# Fitting a minibinder to a PTS EIIA domain

The surface covered by this binder was a patchwork of loops and helices on a PTS EIIA type-2 domain-containing protein. On one side, loops displayed aromatic and aliphatic side chains. On the other lay a helix with a mix of hydrophobic and polar groups.

The target's sequence was: MSEGIKQFFKEDLVLQSSASTKEDVFKEVGELLYSKGYVKESFTEGLLEREQDFPTGLDLSAVIEGNTTNVAIPHTEAHHCLDKVVLFVQLEKPLTFNNMIKPTEQLEVKYLFVIVNNDGGNQTNILSNLMDFLTKKENIEKMDSSESPEAIFQFLTEE

The starting minibinder, 65 residues long, was: MKLTKREAFFLFSPLTGKIAEMILKGAPKKEKEEYLKIYEKALDYVDDPGFYKELYKWLKRKVNQ

A model of the two together, with the target as the first chain:
């Protein structure tokens, strides 16, 4: 299941967001992470700048047959980060992100996995294990059927 | 000679997409391995390869499944 990533999820790093733009959700995310000591003040602008240049939308239909749910994995450079955590965000309304693989293509994104990694990922498996999780159809279906972000958190951290 | 961040994005983004597509469509393992070797070699030309190195780990696991 979430064997390689459960240690990076925290019960208080689960957010349901009503933001209507990508920029607003990144501000909300950055303020939350900063207030909890996981990132520097510069993290929000780091997210905005990086996403503009190198989009993080994932078209999961490219690896999951029949899938209609898409996600994004926003992240920025290590020097903005103070820890290794993942913030899970459930969006009340889908937001438009550009496809990481086809940057001119737009995707409607339902979930964000905001990656905070203060060592650049050289010695971690956060992204690789997150990709294993996200590319299994049953995991996406479980998230889609869950009643709340807290229920999704329980699912992300179960054995 | 190292790739710039933008050059790396333009190389690894479509390469990741190509290998992922091959995995979904059940392409021959040997062909997927050929693309993985190119991916691995390209990592030597990135100053901070961490993100692409993790994508490589994921792709390699999927190819070997």
């Amino acid at each position: 299941m979430s064997e390689g990533i459960k240690q990076f999820f925290k019960e208080d790093l689960v957010l349901q967001s009503s933001a209507s733009t990508k920029e607003d959700v990144f501000k909300e995310v950055g303020e939350l992470l900063y207030s909890k000591g996981y990132v520097k003040e510069s993290f929000t602008e780091g997210l905005l700048e990086r996403e503009q240049d190198f989009p993080t939308g994932l078209d999961l239909s490219a690896v999951i047959e029949g899938n209609t749910t898409n996600v994004a994995i926003p992240h920025t450079e290590a020097h903005h980060c103070l820890d290794k955590v993942v913030l899970f965000v459930q969006l009340e309304k889908p937001l438009t992100f550009n496809n990481m693989i086809k940057p001119t293509e737009q995707l409607e994104v339902k979930y964000l996995f905001v990656i905070v990694n203060n060592d650049g990922g050289n010695q971690t498996n956060i992204l690789s294990n997150l990709m294993d999780f996200l590319t299994k159809k049953e995991n996406i279906e479980k998230m889609d059927s869950s009643e709340s972000p807290e229920a999704i958190f329980q699912f992300l951290t179960e054995e | 000679m190292k790739l710039t961040k933008r050059e790396a994005f333009f190389l690894f983004s479509p390469l990741t997409g190509k290998i992922a597509e091959m995995i979904l469509k059940g392409a021959p393992k040997k062909e997927k391995e050929e693309y993985l070797k190119i991916y691995e070699k390209a990592l030597d030309y990135v100053d901070d390869p961490g993100f692409y190195k993790e994508l490589y780990k994921w792709l390699k696991r999927k190819v070997n499944q």

The binder laid its first helix across the loops and its third against the target helix. All structures and outcomes here came from computed predictions of the interface, with no affinity ever measured. Each candidate was made from the best design so far and compared with it.

## Across the two contact helices

The first candidate combined Ser13→Trp and Trp58→Ser. Binder Ser13 had hydrogen-bonded to the backbone of target Met100 and Ile101, while Trp58 had covered target Ser128, Met131, Asp132 and Thr135, also bonding to Asp132. The pair was predicted to bind far worse. No reliable pose emerged, perhaps because one site became crowded as the other lost its packing.

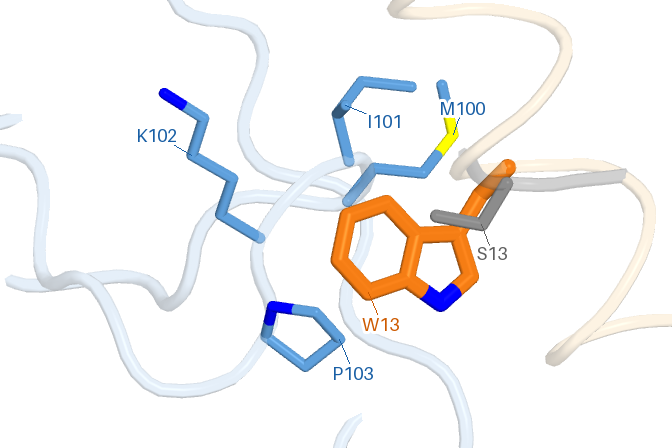
Ser13→Trp is overlaid on the earlier pose near target Met100 and Ile101, with the old side chain gray, the new one orange and target residues blue. Dashes in these pictures mark polar contacts in a single prediction; a bond that most other predictions lack is treated as absent in the text.

Next came Arg6→Ile with Glu54→Asp. Binder Arg6 had only grazed target Phe54, whereas Glu54 had hydrogen-bonded to the backbone of target Ile126, Leu127 and Ser128. The calculation disfavored this candidate and could not place it confidently. Those backbone groups began a helix, where exposed amides typically welcome a carboxylate, and aspartate may have been too short to reach them.

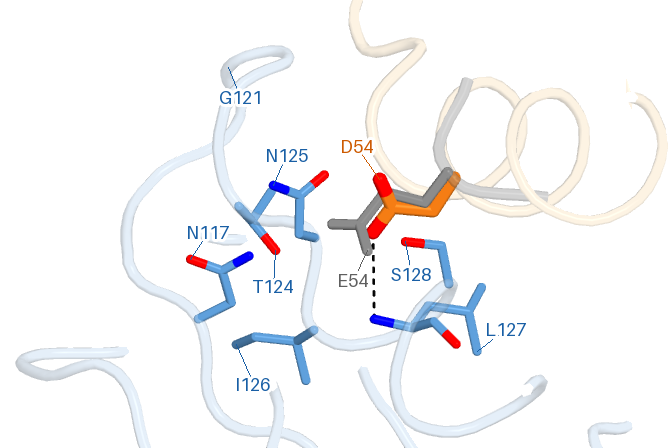
Glu54→Asp is shown beside target Asn125, Ile126, Leu127 and Ser128.

Phe51→Trp enlarged a binder ring that had rested on target His75, Met100 and Leu127. Predicted binding stayed about the same. The tryptophan kept His75 and Leu127 but exchanged Met100 for Ile115, apparently an even trade, and the starting design stayed in place.

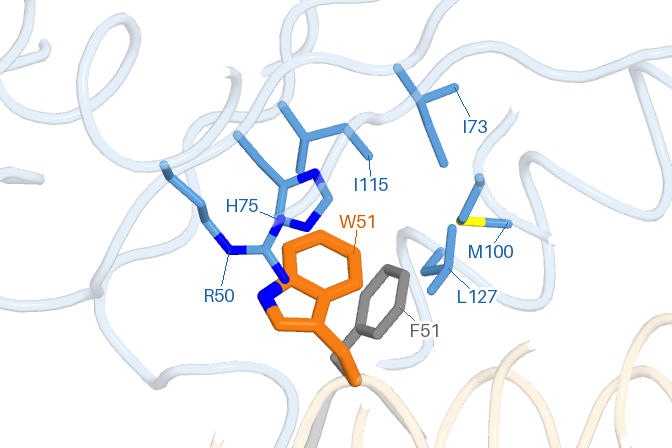
Phe51→Trp appears among target His75, Met100, Ile115 and Leu127.

## The target's Phe54 patch and the helix at Leu127

Phe9→Arg and Lys41→Tyr replaced a binder ring lying against target Phe54 and Pro103, and a second-helix lysine with no steady partner. The predicted effect was neutral. Arg9 still leaned on target Phe54 and bonded to the backbone of Asp53, and binder Tyr52 also reached Phe54. These gains may have offset losses elsewhere, including binder Leu55's contact with target Leu127.

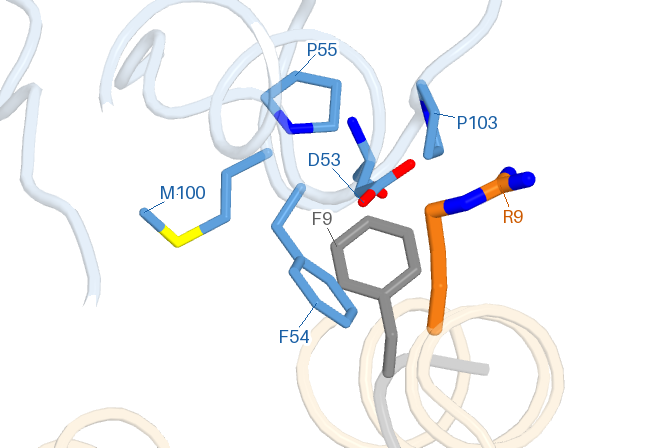
Phe9→Arg is drawn with target Asp53, Phe54 and Pro103.

Phe9→Arg was then paired with Gly50→Lys, at a third-helix glycine that had skimmed target Gly120, Gly121 and Asn122. By the model, this candidate was less likely to bind, and its position was uncertain. Since Arg9 had been tolerated before, suspicion fell on the lysine, which may have lacked room beside the loop.

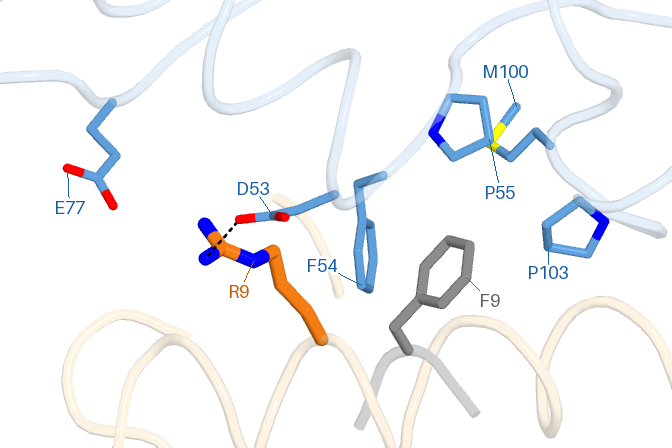
Phe9→Arg is seen near target Asp53, Phe54, Pro55 and Pro103.

Another candidate carried Lys5→Phe and Glu54→Trp. Binder Lys5 had formed a salt bridge with target Glu77, and Glu54 had capped the start of the target helix. The predicted effect was strongly negative, leaving no trustworthy pose. Neither aromatic side chain could supply the lost charge, so either change could have contributed.

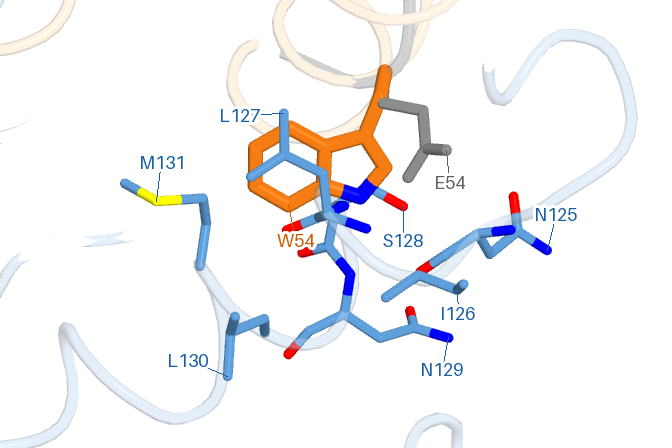
Glu54→Trp is laid onto the earlier pose beside target Asn125 through Met131.

Glu54→Val altered the binder's helix-capping residue alone. This candidate was predicted to bind worse. It had no dependable pose, but valine's side chain cannot accept hydrogen bonds, making loss of the cap the likely cause.

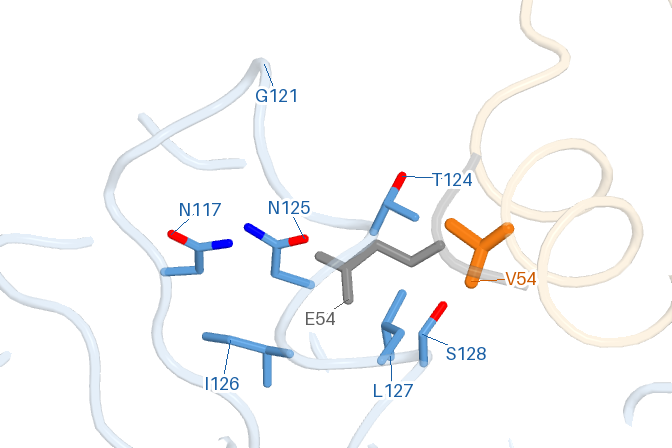
Glu54→Val is shown with target Asn125, Ile126, Leu127 and Ser128.

On the binder's first helix, Phe9→Leu came with Gly17→Trp. The ring had touched target Phe54 and Pro103, and the glycine had brushed Ile101. The calculation disfavored the pair, and the complex was left unresolved. Tryptophan may have been too bulky where glycine had sat, though the leucine's share was unknown.

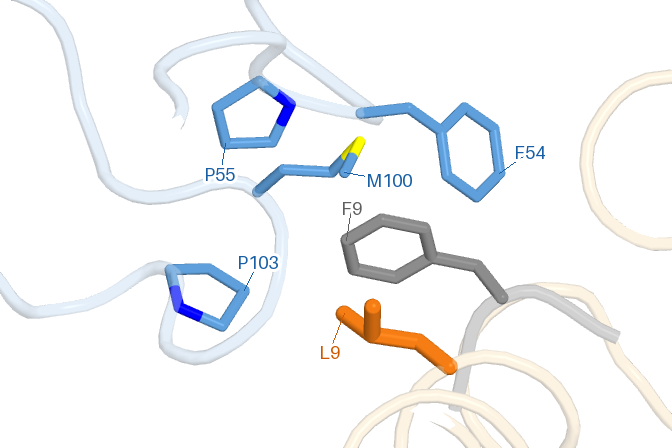
Phe9→Leu appears beside target Phe54, Pro55, Met100 and Pro103.

Arg6→Met and Leu55→Lys changed one binder residue at the fringe of target Phe54 and another nestled against Leu127. The model made binding far less likely and offered no firm pose. Putting a charge against a hydrophobic surface was a plausible cause, since lysine pays heavily for shedding water.

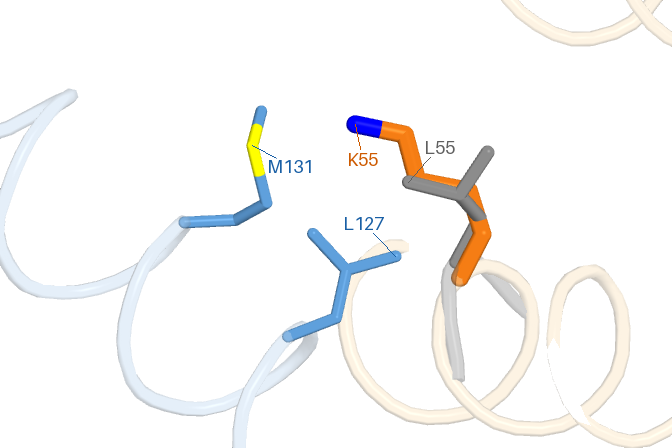
Leu55→Lys is superimposed on the earlier pose near target Leu127 and Met131.

## Around target His75 and Ile101

Phe9→Tyr and Phe51→Val altered the binder rings that had met target Phe54 and Pro103, and His75, Met100 and Leu127, respectively. The calculation had no clear preference between this candidate and the start. Tyr9 kept its packing and added a hydrogen bond to the backbone of target Met100, while Val51 made only glancing contacts. A gain at one site may have balanced a loss at the other.

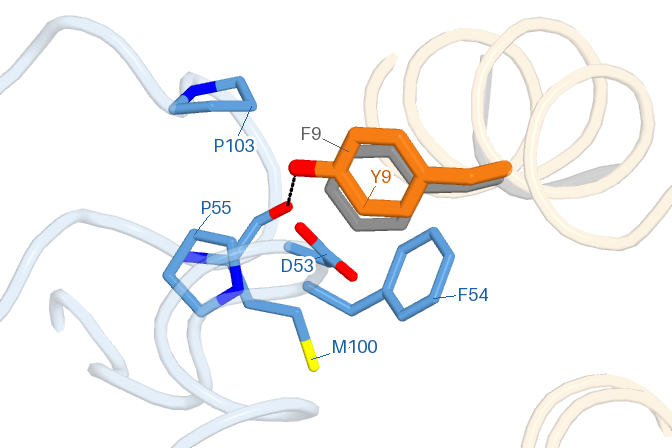
Phe9→Tyr is drawn with target Phe54, Met100 and Pro103.

Phe51→Trp was next combined with Leu55→Met, at binder positions that had both touched target Leu127. This candidate was predicted to bind better and became the best design so far. Trp51 lay against target His75, Ile115, Gly120 and Leu127, with a backbone-to-backbone bond to Gly120. Met55 reached target Met131, and binder Asp48 gained a bond to Asn122 on the target. Because Trp51 alone had been neutral, the flexible methionine seemed to make the difference, by itself or by complementing the larger ring.

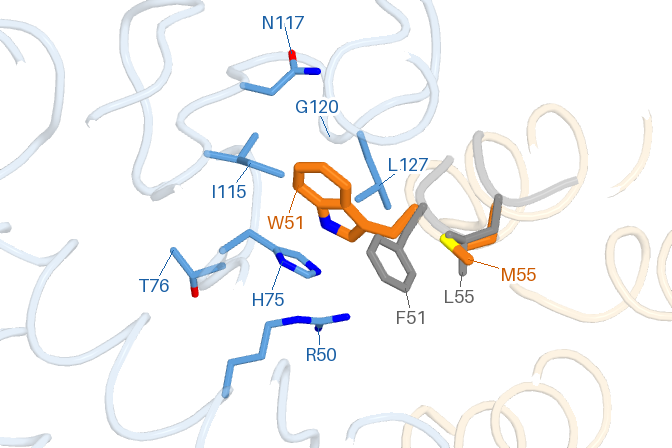
Phe51→Trp and Leu55→Met are shown with target His75, Ile115, Gly120 and Leu127.

With both changes carried forward, Gly17→Pro replaced the binder glycine at the edge of target Ile101. The predicted effect was negative. Proline settled against Ile101, but binder Phe9 lost target Pro55 and Pro103, and binder Ser13 lost its bond to target Met100. Proline fits poorly within helices and may have distorted this one.

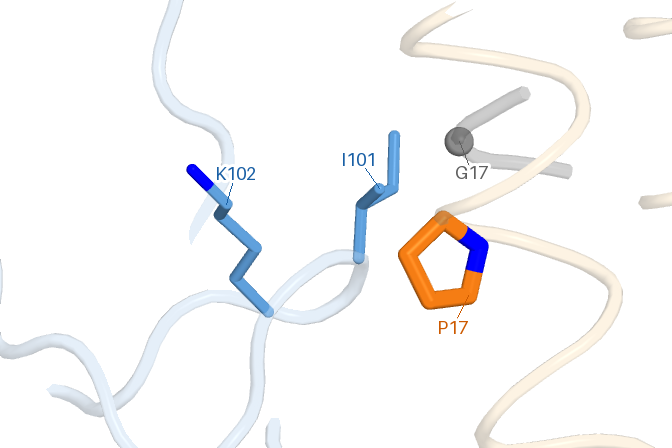
Gly17→Pro appears next to target Ile101 and Lys102.

## From target Asn122 to Asp132

Asp48→Tyr and Trp58→Tyr followed. Asp48, in a binder loop, had bonded to target Asn122, and Trp58 had lain along the target helix, bonding to Asp132. The calculation strongly disfavored the pair. With no credible pose, the cause could have been the lost loop bond, a poor fit of tyrosine against the helix, or both.

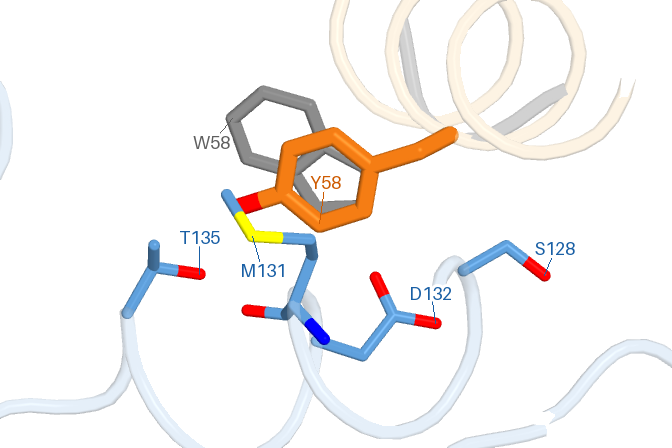
Trp58→Tyr is overlaid on the earlier pose beside target Ser128, Met131, Asp132 and Thr135.

Arg6→Lys and Glu54→Arg revisited the binder's faint contact with target Phe54 and its cap on Ile126 through Ser128. This candidate was predicted to bind far worse and could not be placed reliably. The first change was conservative, so the likelier cause was a positive charge facing backbone amides that favor a negative one.

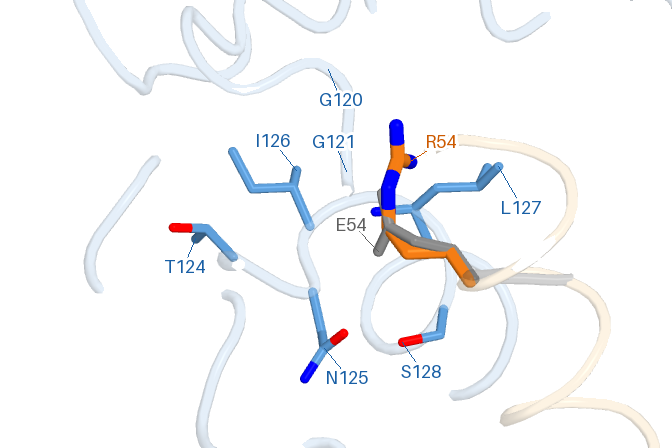
Glu54→Arg is laid onto the earlier pose near target Gly121 and Asn125 through Ser128.

Lys57→Gln and Arg61→Gln neutralized neighboring charges on the binder's third helix. The lysine had bonded to target Asn125, while the arginine had bonded to the Ser128 backbone and formed a salt bridge with Asp132. Binding was much less likely, by the model, with no settled pose. Shorter, uncharged glutamines probably could not maintain that network.

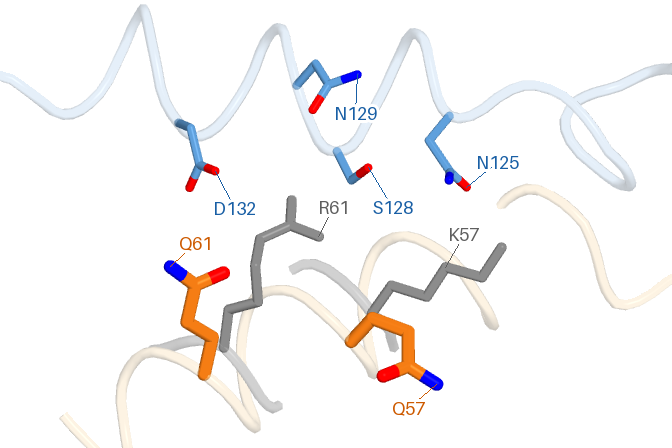
Lys57→Gln and Arg61→Gln are drawn with target Asn125, Ser128, Asn129 and Asp132.

Gly50→Arg and Lys53→Arg both faced target Asn122, which had bonded to the glycine's backbone and lightly touched the lysine. The predicted effect was large and negative, and the pose was indeterminate. As with lysine earlier, a long, positive side chain at binder position 50 may have prevented a close approach to the loop.

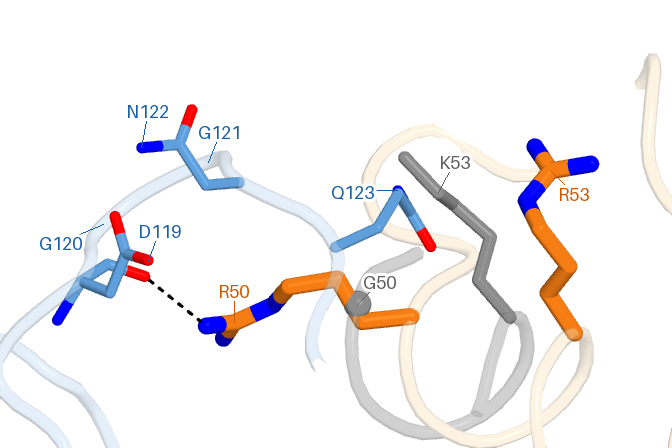
Gly50→Arg and Lys53→Arg appear beside the target stretch from Asp119 to Gln123.

## Around target Asp53, Phe54 and Met131

Phe9→Ile, on its own, replaced the binder ring then resting on target Phe54, Pro55 and Pro103. The calculation favored it, making this the best design so far. Ile9 met target Asp53, while binder Ser13 gained target Phe54, Ala20 gained Ile101, and Trp51 bonded to the Thr76 backbone. Other contacts disappeared, including Ser13's bond to target Met100. The smaller side chain may have let the whole binder reseat.

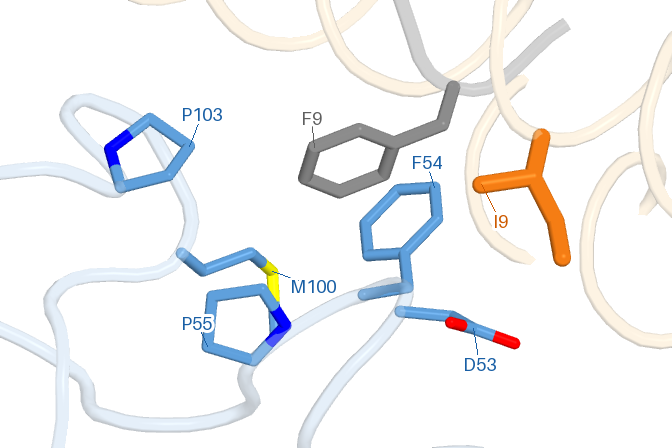
Phe9→Ile is shown among target Asp53, Phe54, Pro55 and Pro103.

Onto that design went Phe12→Tyr and Trp58→Phe. Binder Phe12 had scarcely reached target Phe54, while Trp58 had covered Ser128 and Met131 and bonded to Asp132. The pair was predicted to bind better, and both changes were kept. Tyr12 stayed peripheral, and Phe58 lay against target Ser128, Met131 and Asp132 without the hydrogen bond, suggesting that packing sufficed there. Binder Arg6 gained a salt bridge to target Asp53, and Ile9 reached target Phe54. The contacts did not reveal which change was responsible.

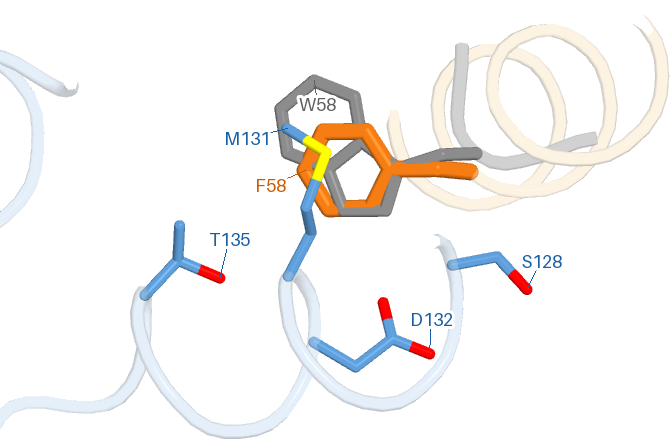
Trp58→Phe is seen with target Ser128, Met131, Asp132 and Thr135.

Ile9→Phe and Lys53→Arg changed binder residues that by then touched target Asp53 and Phe54, and bonded to Asn122, respectively. By the model, this candidate was less likely to bind. Phe9 recovered its contacts with target Phe54, Pro55 and Pro103, but binder Arg53 found no steady partner and Arg6 lost its salt bridge. Those polar losses may have outweighed the restored packing.

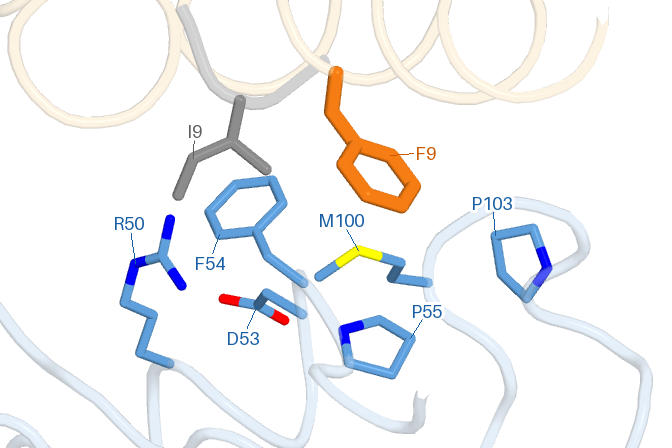
Ile9→Phe is drawn beside target Asp53, Phe54, Pro55 and Pro103.

## The whole interface

The best design overall carried Phe9→Ile, Phe12→Tyr, Phe51→Trp, Leu55→Met and Trp58→Phe. It was predicted to bind far better than the start, with a confidently modelled interface.

Its sequence was: MKLTKREAIFLYSPLTGKIAEMILKGAPKKEKEEYLKIYEKALDYVDDPGWYKEMYKFLKRKVNQ

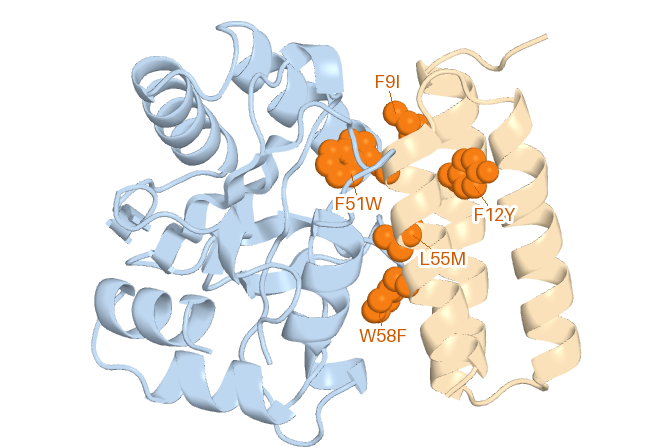
The final complex is shown with the target pale blue, the binder pale orange and the side chains that differ from the start as orange spheres.

The predictions favored an interface carried largely by the binder's third helix. Glu54 capped the target helix at Ile126 through Ser128, and every candidate that replaced it was disfavored. Around it, the preferred combination was hydrophobic: Trp51 against target His75, Ile115 and Leu127, Met55 against Met100 and Met131, and Phe58 along the helix. At the polar rim, the calculation favored keeping binder Asp48, Gly50 and Lys53 beside target Asn122, and the long, positive Lys57 and Arg61 facing target Asn125 and Asp132, although these were only tested in paired changes.

On the binder's first helix, the model preferred a compact isoleucine at position 9 beside target Asp53 and Phe54, with small residues retained at 13 and 17. The clearest things to avoid, by these predictions, were losing the glutamate at 54 and placing proline at 17. Paired changes also argued, less directly, against bulk at 13, 17 or 50, a positive charge at 55, and a small polar side chain at 58.